# Substitutions in a minibinder against a DUF3168 domain-containing protein

The target is a DUF3168 domain-containing protein from Comamonadaceae.

Target sequence: MNYFAVCDNISAILAARVTALRAVTAEQAATHKSAPSGATAVVCFAGEQVIEVISEDAYSAEQTYAVVLMCRGATASGRDDGALVYGIIRALSGSRPLPEERGFLAYSGCDSDFEDNARYYTLTFKIKRMQTIL

Starting binder sequence: MKKKKKKKKEAFTAEEIKKINEKMIDLVNHGFDPTDMTKEEAIEYVLSSAGIDPDKIFNSDYNRDFASLVYRLLKFLYRLRQRRRR

This is the structural model for those sequences.
């Protein structure tokens, strides 16, 4: 199982479909002295829950992936934030990050937080996968 | 000469980011409560636990921003863990 390959594929979908946003990788991070203009996001694996043991070597699980978005600026209205959050949901909800599997990402929630002149949004996406061990 | 290149390129590597993610999940699943300490203390604890020098946070604005995202993810994972206590 390669959870971080799913993260890489989600990042690629975001890079292609949400052009105001950079899904941050280590290579892109190494080239910047400061946060890039616009919003910054990190795609992370946030956990897995086994739904059902199918056999000795197979199970189904629900995996959770988080997109943690940080927005900088003094925009009191948050209009650009809302459009960006919605753009991420549109880009990922219903998408298939694993081309050989039928599972798709389902948007499951957004938590927001504000601290130190930055606005944070944690968007969660779930995908059901069937895994064969062995 | 070569020190200029290193100074500009002290961002967290892709491998370090992966270790931090795995460690955050492991720590929270074993009861780590990031709200029992300061934000800075929680971040330093995760980095040290992952074998990463916490002083790396101060090498660039990008590393500081990433550390803040780590803290947000820690709090999110902790809240998820609390809701799943059975």
């Amino acid at each position: 199982m390669n959870y971080f390959a799913v993260c890489d594929n989600i990042s690629a979908i975001l890079a292609a479909r949400v052009t105001a946003l950079r899904a941050v990788t280590a290579e892109q991070a190494a080239t910047h002295k400061s946060a890039p203009s616009g919003a910054t996001a990190v795609v992370c694996f946030a956990g897995e829950q086994v739904i059902e043991v199918i056999s000795e070597d197979a199970y189904s699980a629900e995996q959770t992936y988080a997109v943690v978005l940080m927005c900088r600026g003094a925009t009191a209205s948050g209009r650009d934030d809302g459009a960006l959050v919605y753009g991420i949901i549109r880009a990922l909800s219903g998408s298939r990050p694993l081309p050989e599997e039928r599972g798709f990402l389902a948007y499951s929630g957004c938590d927001s937080d504000f601290e130190d002149n930055a606005r944070y949004y944690t968007l969660t996406f779930k995908i059901k996968r069937m895994q064969t061990i062995l | 000469m070569k020190k200029k290149k290193k100074k500009k390129k002290e961002a967290f590597t892709a491998e370090e980011i992966k270790k931090i993610n795995e460690k955050m999940i492991d720590l929270v699943n074993h009861g780590f409560d990031p709200t029992d300490m300061t934000k800075e203390e929680a971040i330093e604890y995760v980095l040290s636990s992952a074998g990463i020098d916490p002083d790396k946070i101060f090498n660039s604005d990008y590393n500081r921003d990433f550390a803040s995202l780590v803290y947000r993810l820690l709090k999110f994972l902790y809240r998820l863990r609390q809701r799943r206590r059975r």

All structures and outcomes here are computed, so "better" and "worse" reflect predictions, not measured affinities.

1. Arg72→Gln, in the binder's long C-terminal helix, gave a large predicted gain. Arginine had formed salt bridges with Asp113 and Glu115 on the target's sheet. Glutamine hydrogen-bonded to both and kept the packing on target Tyr120, while binder Tyr71 and Leu69 gained contacts with target Glu115 and Met70, respectively. A shorter, neutral side chain may satisfy these acids while letting the helix sit more closely. This variant became the parent sequence.

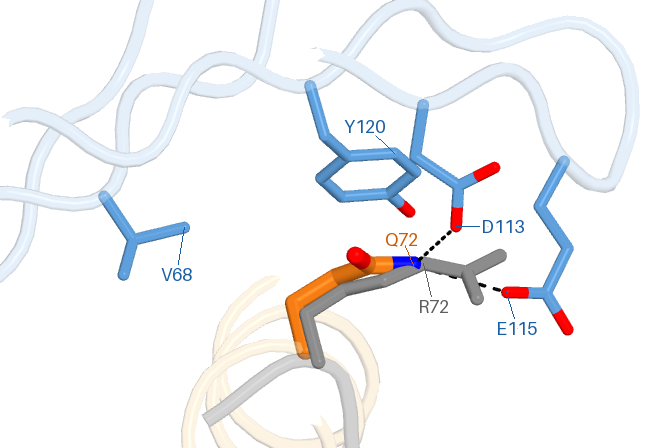
Arg72→Gln beside target Asp113, Glu115 and Tyr120, with the old side chain gray, the new one orange and target residues blue. The close-ups each come from a single predicted structure, whose polar contacts are dashed; some don't hold up in repeat predictions, and the text doesn't count them.

2. Tyr62→Glu + Phe66→His was predicted to bind far worse. In the parent sequence, Tyr62 lay against target Ala29, His32 and Pro36, and Phe66 against target Val42. The variant could not be placed reliably on the target. Lost hydrophobic packing is a possible cause, but neither substitution can be singled out.

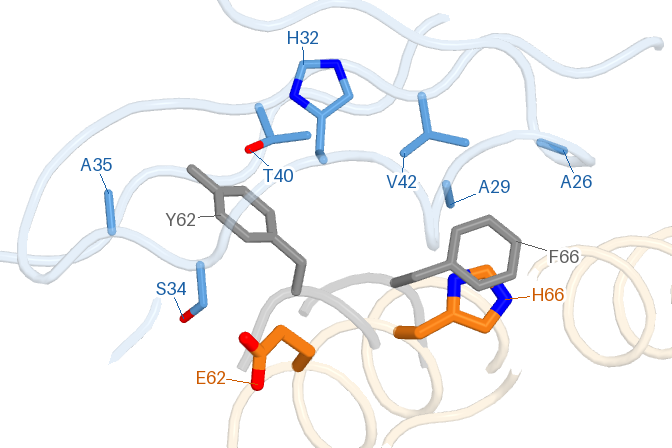
Tyr62→Glu + Phe66→His near target Ala29, His32 and Val42.

3. Glu10→Pro + Leu77→Val lowered predicted affinity. Loop position 10 had no lasting target contact either way. Leu77 had rested on target Ala46, which the shorter valine scarcely reached, and binder Arg84 lost contact with target Gln49. The shortened reach is a plausible explanation, although proline could also have affected the loop.

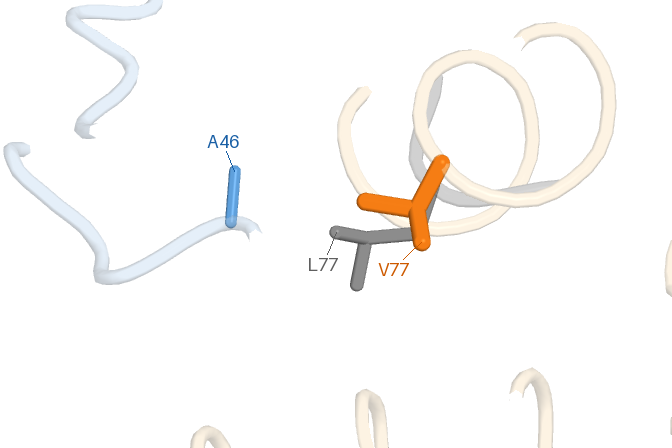
Leu77→Val beside target Ala46.

4. Gln72→Met + Arg84→His brought a predicted loss. Methionine lay against target Asp113, Glu115 and Tyr120 but could not replace glutamine's hydrogen bonds, probably leaving the acids less well satisfied. Near the binder's C-terminus, His84 also gave up arginine's contact with target Gln49.

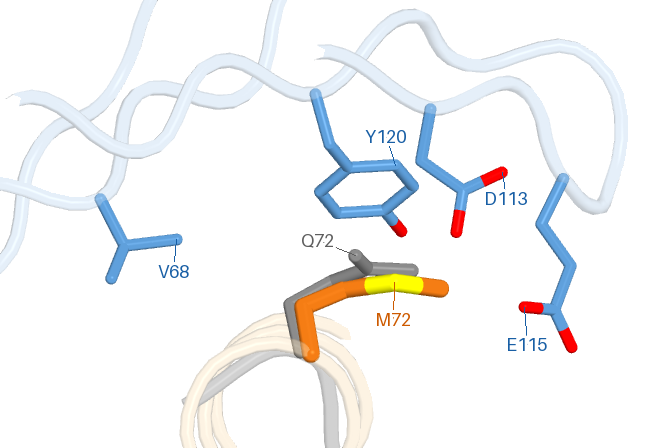
Gln72→Met among target Asp113, Glu115 and Tyr120.

5. With Tyr71→Ile + Leu77→Asn + Arg79→Lys + Leu80→Arg, predicted affinity was much lower. Ile71 lost tyrosine's packing on target Glu115, Asn77 only grazed target Ala46, and Lys79 lost the salt bridge to target Asp111. Arg80 gained a hydrogen bond to the Ala46 backbone but brought positive charge close to target Lys126. One new bond apparently could not offset these costs.

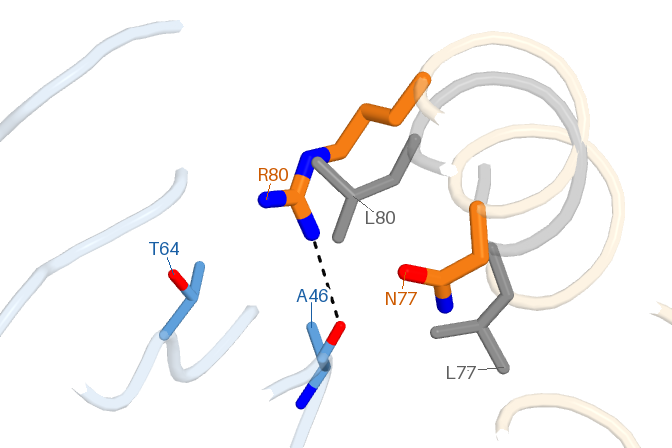
Leu80→Arg + Leu77→Asn near target Ala46 and Thr64.

6. Ser68→Leu + Tyr71→Phe + Leu73→Lys + Arg83→Ser produced a large predicted loss, with no dependable binding pose. Ser68 and Arg83 had touched the target only lightly, and Tyr71 had lain on target Glu115. Leu73 had covered target Cys44 and Val68, so a charge on that nonpolar patch is a likely culprit, though it was not tested alone.

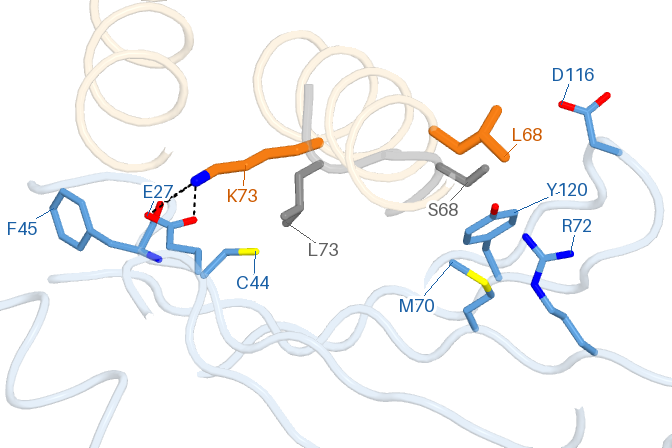
Leu73→Lys + Ser68→Leu near target Cys44, Met70 and Tyr120.

7. Asn21→Leu + Glu22→Met + Gln72→Arg + Leu80→Phe was predicted to bind much worse. In the binder's second helix, Leu21 moved to target Ala26, giving up asparagine's packing on target Phe4 and Cys44 and its hydrogen bond to the target's Phe45 backbone. Met22 kept the Phe4 contact, and Phe80 added packing on target Ala46 and Thr64. Arg72 restored its salt bridges, but this reversed the favorable substitution of variant 1 and probably contributed to the loss.

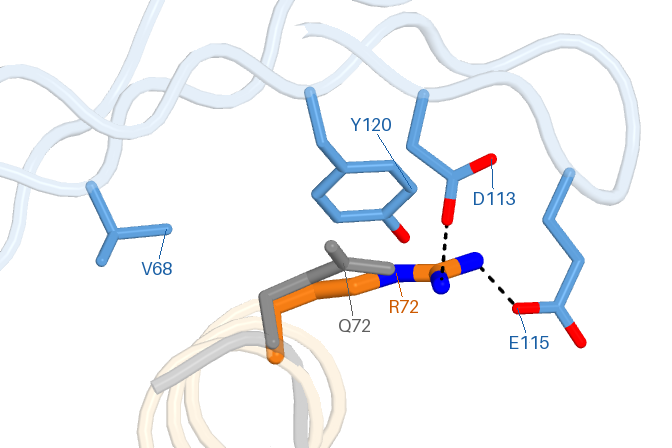
Gln72→Arg beside target Asp113, Glu115 and Tyr120.

8. For Glu22→Pro + Lys75→Tyr + Phe76→His + Arg84→Ser, predicted affinity fell sharply, and the model found no convincing pose. In the parent sequence, Glu22 touched target Phe4, Lys75 paired with target Asp113 and Glu115, Phe76 covered target Thr122 and Thr124, and Arg84 met target Gln49. A helix-breaking proline and the removal of lysine's charge are both plausible causes.

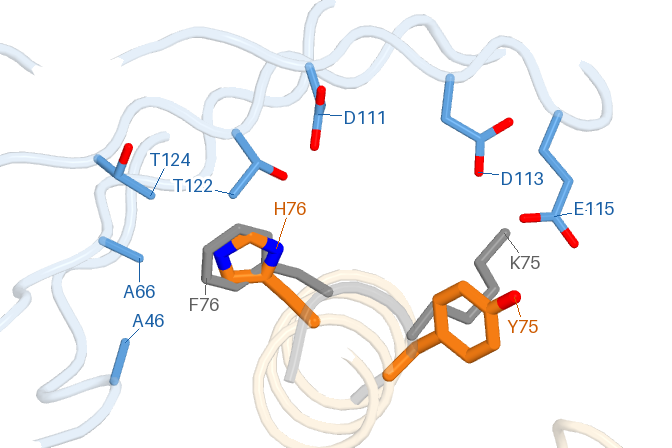
Phe76→His + Lys75→Tyr near target Asp113, Glu115, Thr122 and Thr124.

9. Ile17→Val + Lys18→Arg, both in the second helix, was predicted to bind better. Valine lost isoleucine's contact with target Ala26, while arginine kept lysine's packing on target Phe4 and added a salt bridge to target Asp8. The new charge pair may explain the gain, although the substitutions were not separated. Both entered the parent sequence.

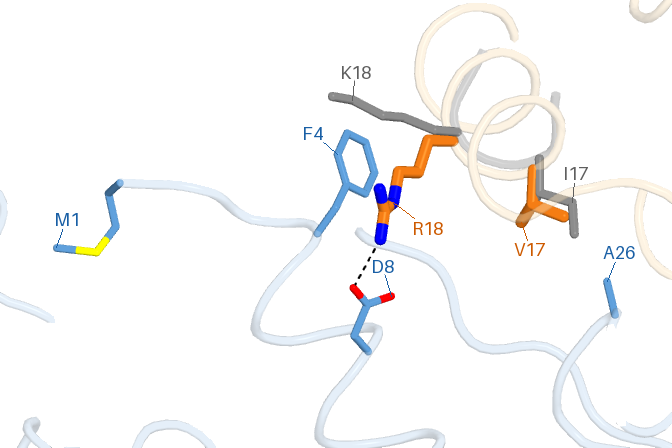
Lys18→Arg + Ile17→Val near target Phe4, Asp8 and Ala26.

10. Lys9→Arg + Tyr62→Lys + Asp65→Gly + Leu80→Ile gave a predicted loss. Position 9 stayed clear of the target, and position 80 lost a faint contact with target Ala46. Lys62 only brushed target His32 and Lys33, whereas tyrosine had rested on target Ala23 and Ala29. Gly65 lost both the packing on target Met70 and the salt bridge to the target's own Arg72. The binder shifted, perhaps because this end of its long helix was less well anchored.

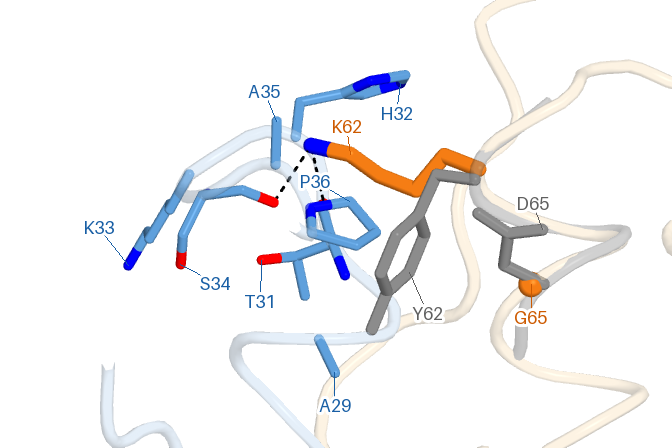
Tyr62→Lys + Asp65→Gly near target Ala29, His32 and Lys33, with the old binder laid onto the new pose.

11. Glu22→Leu + Tyr62→Asp + Leu69→Ile + Phe76→Thr was predicted to bind far better. Leu22 lay against target Phe45 as well as Phe4, a natural match of nonpolar surfaces. Asp62 left tyrosine's site for target Lys33. Ile69 kept only Val42 and Val68 among leucine's target partners. Thr76 traded some of phenylalanine's packing for a hydrogen bond to target Asp111, while staying on target Thr122. The pose shifted, bringing binder Val17 onto target Ala26 and Glu27. The gain cannot be assigned to one substitution, and all four joined the parent sequence.

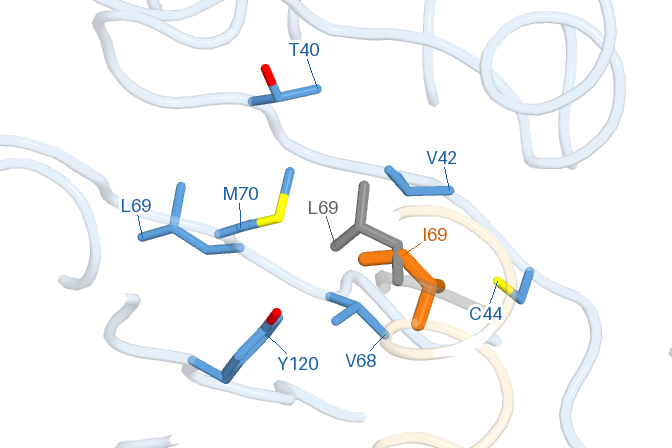
Leu69→Ile near target Val42, Val68, Met70 and Tyr120.

12. Arg86→Gln left predicted affinity essentially unchanged. Neither side chain at the binder's last position made lasting contact with the target, so its charge seemed to matter little. The parent sequence was kept.

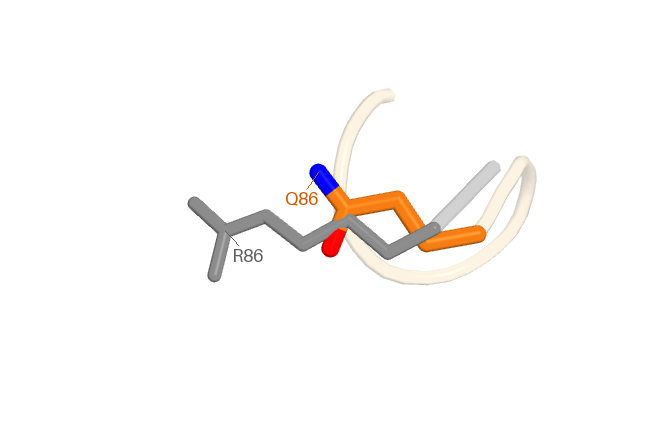
Arg86→Gln, with no target residue close enough to be drawn.

13. A large predicted loss followed Val17→Met + Arg18→Lys + Asn21→Lys + Ile25→His. Met17 lost valine's firm packing on target Ala26 and Glu27. Lys18 lacked the salt bridge that arginine now made with that glutamate, and Lys21 lost asparagine's contacts with target Phe4 and Phe45. His25 stayed on target Phe45 and Ala46 and hydrogen-bonded to the Phe45 backbone, but no longer reached target Gly47. Together, the changes seem to have loosened the second helix's hold.

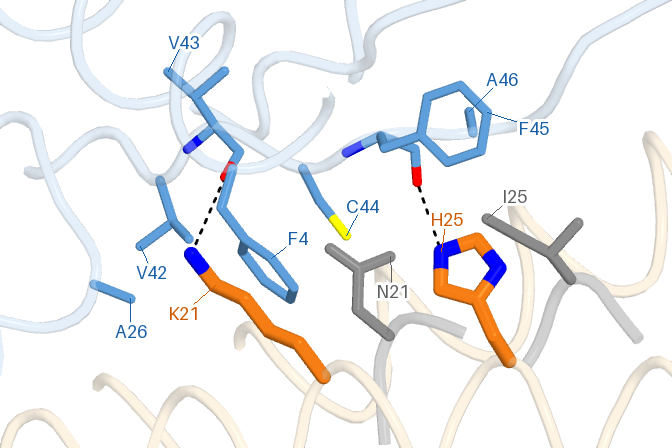
Asn21→Lys + Ile25→His near target Phe4, Phe45 and Ala46.

14. Arg18→Ala + Lys39→Ser + Asp62→Pro + Ser68→Asp was predicted to bind worse. Ala18 lost the salt bridge to target Glu27, and Ser39, in the third helix, lost those to target Glu115 and Asp116. Pro62 added contact with target His32, and Asp68 bonded to target Arg72 and Tyr120. The lost charge pairs may have outweighed these additions.

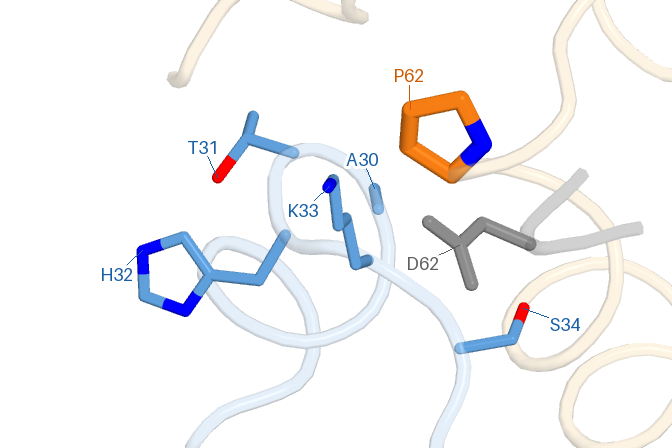
Asp62→Pro beside target His32 and Lys33.

15. Tyr71→Phe + Leu77→Ile made no clear difference to predicted affinity. Without the hydroxyl, position 71 only skimmed target Glu115. Isoleucine preserved the packing on target Ala46 that valine and asparagine had weakened, suggesting that position 77 needs a nonpolar side chain of about leucine's size. Neither substitution was kept.

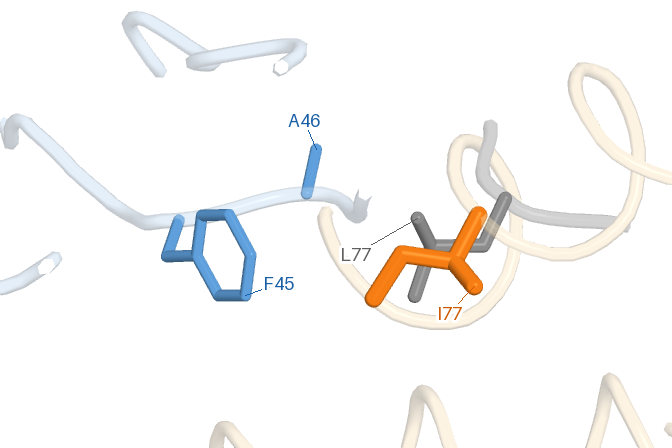
Leu77→Ile beside target Phe45 and Ala46.

16. Asn21→Gln + Leu77→Ile was predicted to bind about as well as the parent sequence, which remained in place. The longer amide kept the target Phe4 contact and the hydrogen bond to the Phe45 backbone, while moving some packing from Phe45 to target Cys44. Ile77 again covered target Ala46.

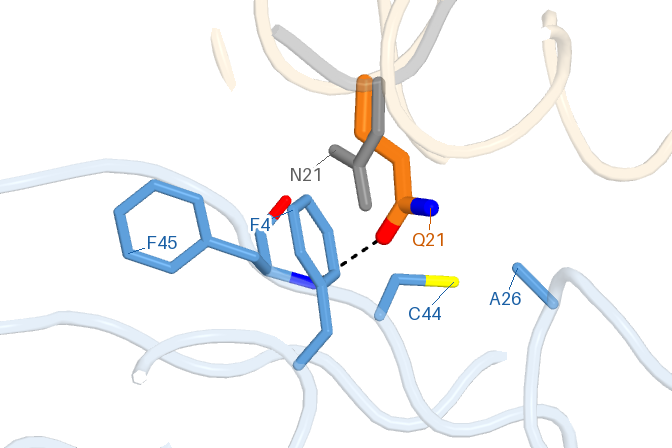
Asn21→Gln near target Phe4, Cys44 and Phe45.

17. With Arg18→Tyr + Asn21→Ser + Leu22→Phe + Asp62→Asn, predicted affinity stayed about level. Tyr18 replaced the salt bridge to target Glu27 with a hydrogen bond. Ser21 kept only the target Phe4 contact, Phe22 extended leucine's packing to target Tyr3, and Asn62 left target Lys33 to hydrogen-bond with the target's Ala29 backbone. The bond from position 21 to Phe45 was thus dispensable here, perhaps because other contacts compensated. The variant was not carried forward.

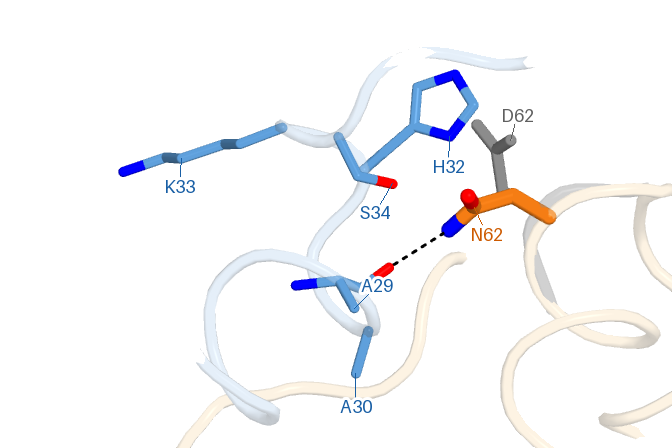
Asp62→Asn near target Ala29, His32 and Lys33.

18. Ser68→Gly yielded neither a clear predicted gain nor a loss, and serine was retained. Contact with target Tyr120 faded, and binder Gln72 lost its hydrogen bond to target Glu115. Neither interaction appeared essential.

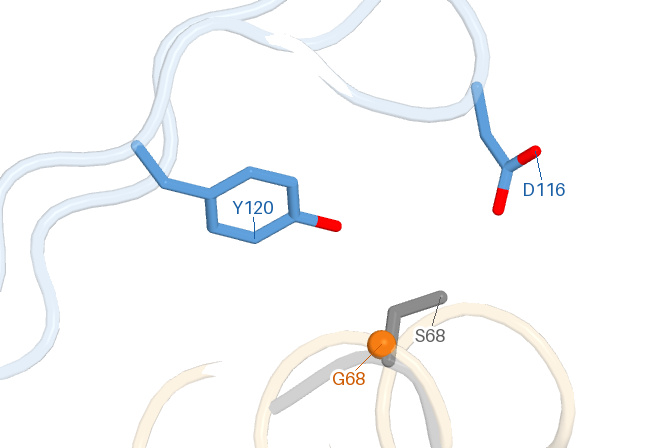
Ser68→Gly near target Asp116 and Tyr120.

19. Predicted affinity was lower for Asp65→Glu + Gln72→Phe. Glu65 preserved aspartate's contacts with target Met70 and Arg72. Phe72 lay against target Asp113, Glu115 and Tyr120 without glutamine's hydrogen bonds, and binder Lys39 lost its salt bridge to target Asp116. As with methionine in variant 4, a nonpolar group beside these acids is the likelier cause.

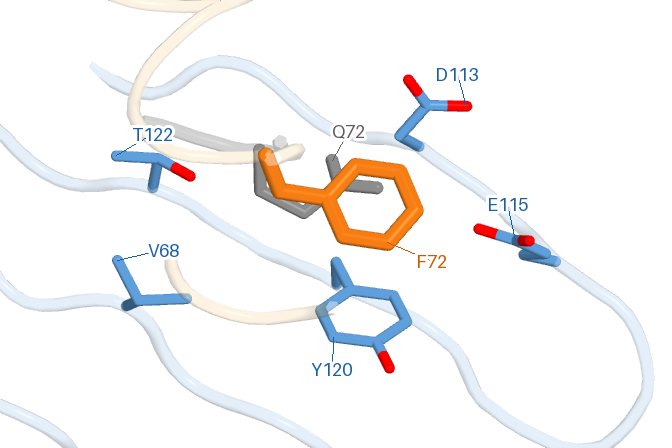
Gln72→Phe among target Asp113, Glu115 and Tyr120.

The best design overall was variant 11, carrying Ile17→Val + Lys18→Arg + Glu22→Leu + Tyr62→Asp + Leu69→Ile + Arg72→Gln + Phe76→Thr. It had a confidently modelled interface and was predicted to bind far better than the starting design.

Final binder sequence: MKKKKKKKKEAFTAEEVRKINLKMIDLVNHGFDPTDMTKEEAIEYVLSSAGIDPDKIFNSDDNRDFASIVYQLLKTLYRLRQRRRR

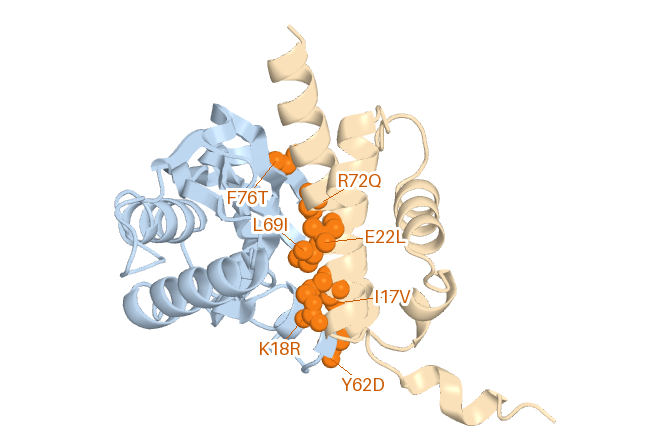
The whole final complex, with the target pale blue, the binder pale orange and side chains that differ from the start shown as orange spheres.

Against this target, the predictions favor two helices that cover its nonpolar surface and meet the surrounding charges with polar groups. Because most substitutions came in groups, the evidence is firmest at binder position 72, where glutamine alone outperformed arginine opposite target Asp113 and Glu115.

Elsewhere on the long helix, the predictions favor aliphatic side chains at 69, 73 and 77, over target Val42, Val68, Cys44 and Ala46. Around them, the best design placed an acid at 65 for target Arg72, Lys75 for target Asp113, and Thr76 and Arg79 for target Asp111. Lys39 reached target Glu115 and Asp116 from the third helix.

On the second helix, the predictions favor nonpolar residues at 22 and 25 against target Phe4 and Phe45, a neutral polar residue at 21, and a side chain at 18 able to bond with target Glu27. Serine at 68 and arginine at 86 appeared dispensable.

The changes to avoid are those that accompanied predicted losses: arginine or a nonpolar residue at 72, lysine at 21 or 73, a shorter or polar residue at 77, proline at 22, and removal of the charges at 39, 65 or 75.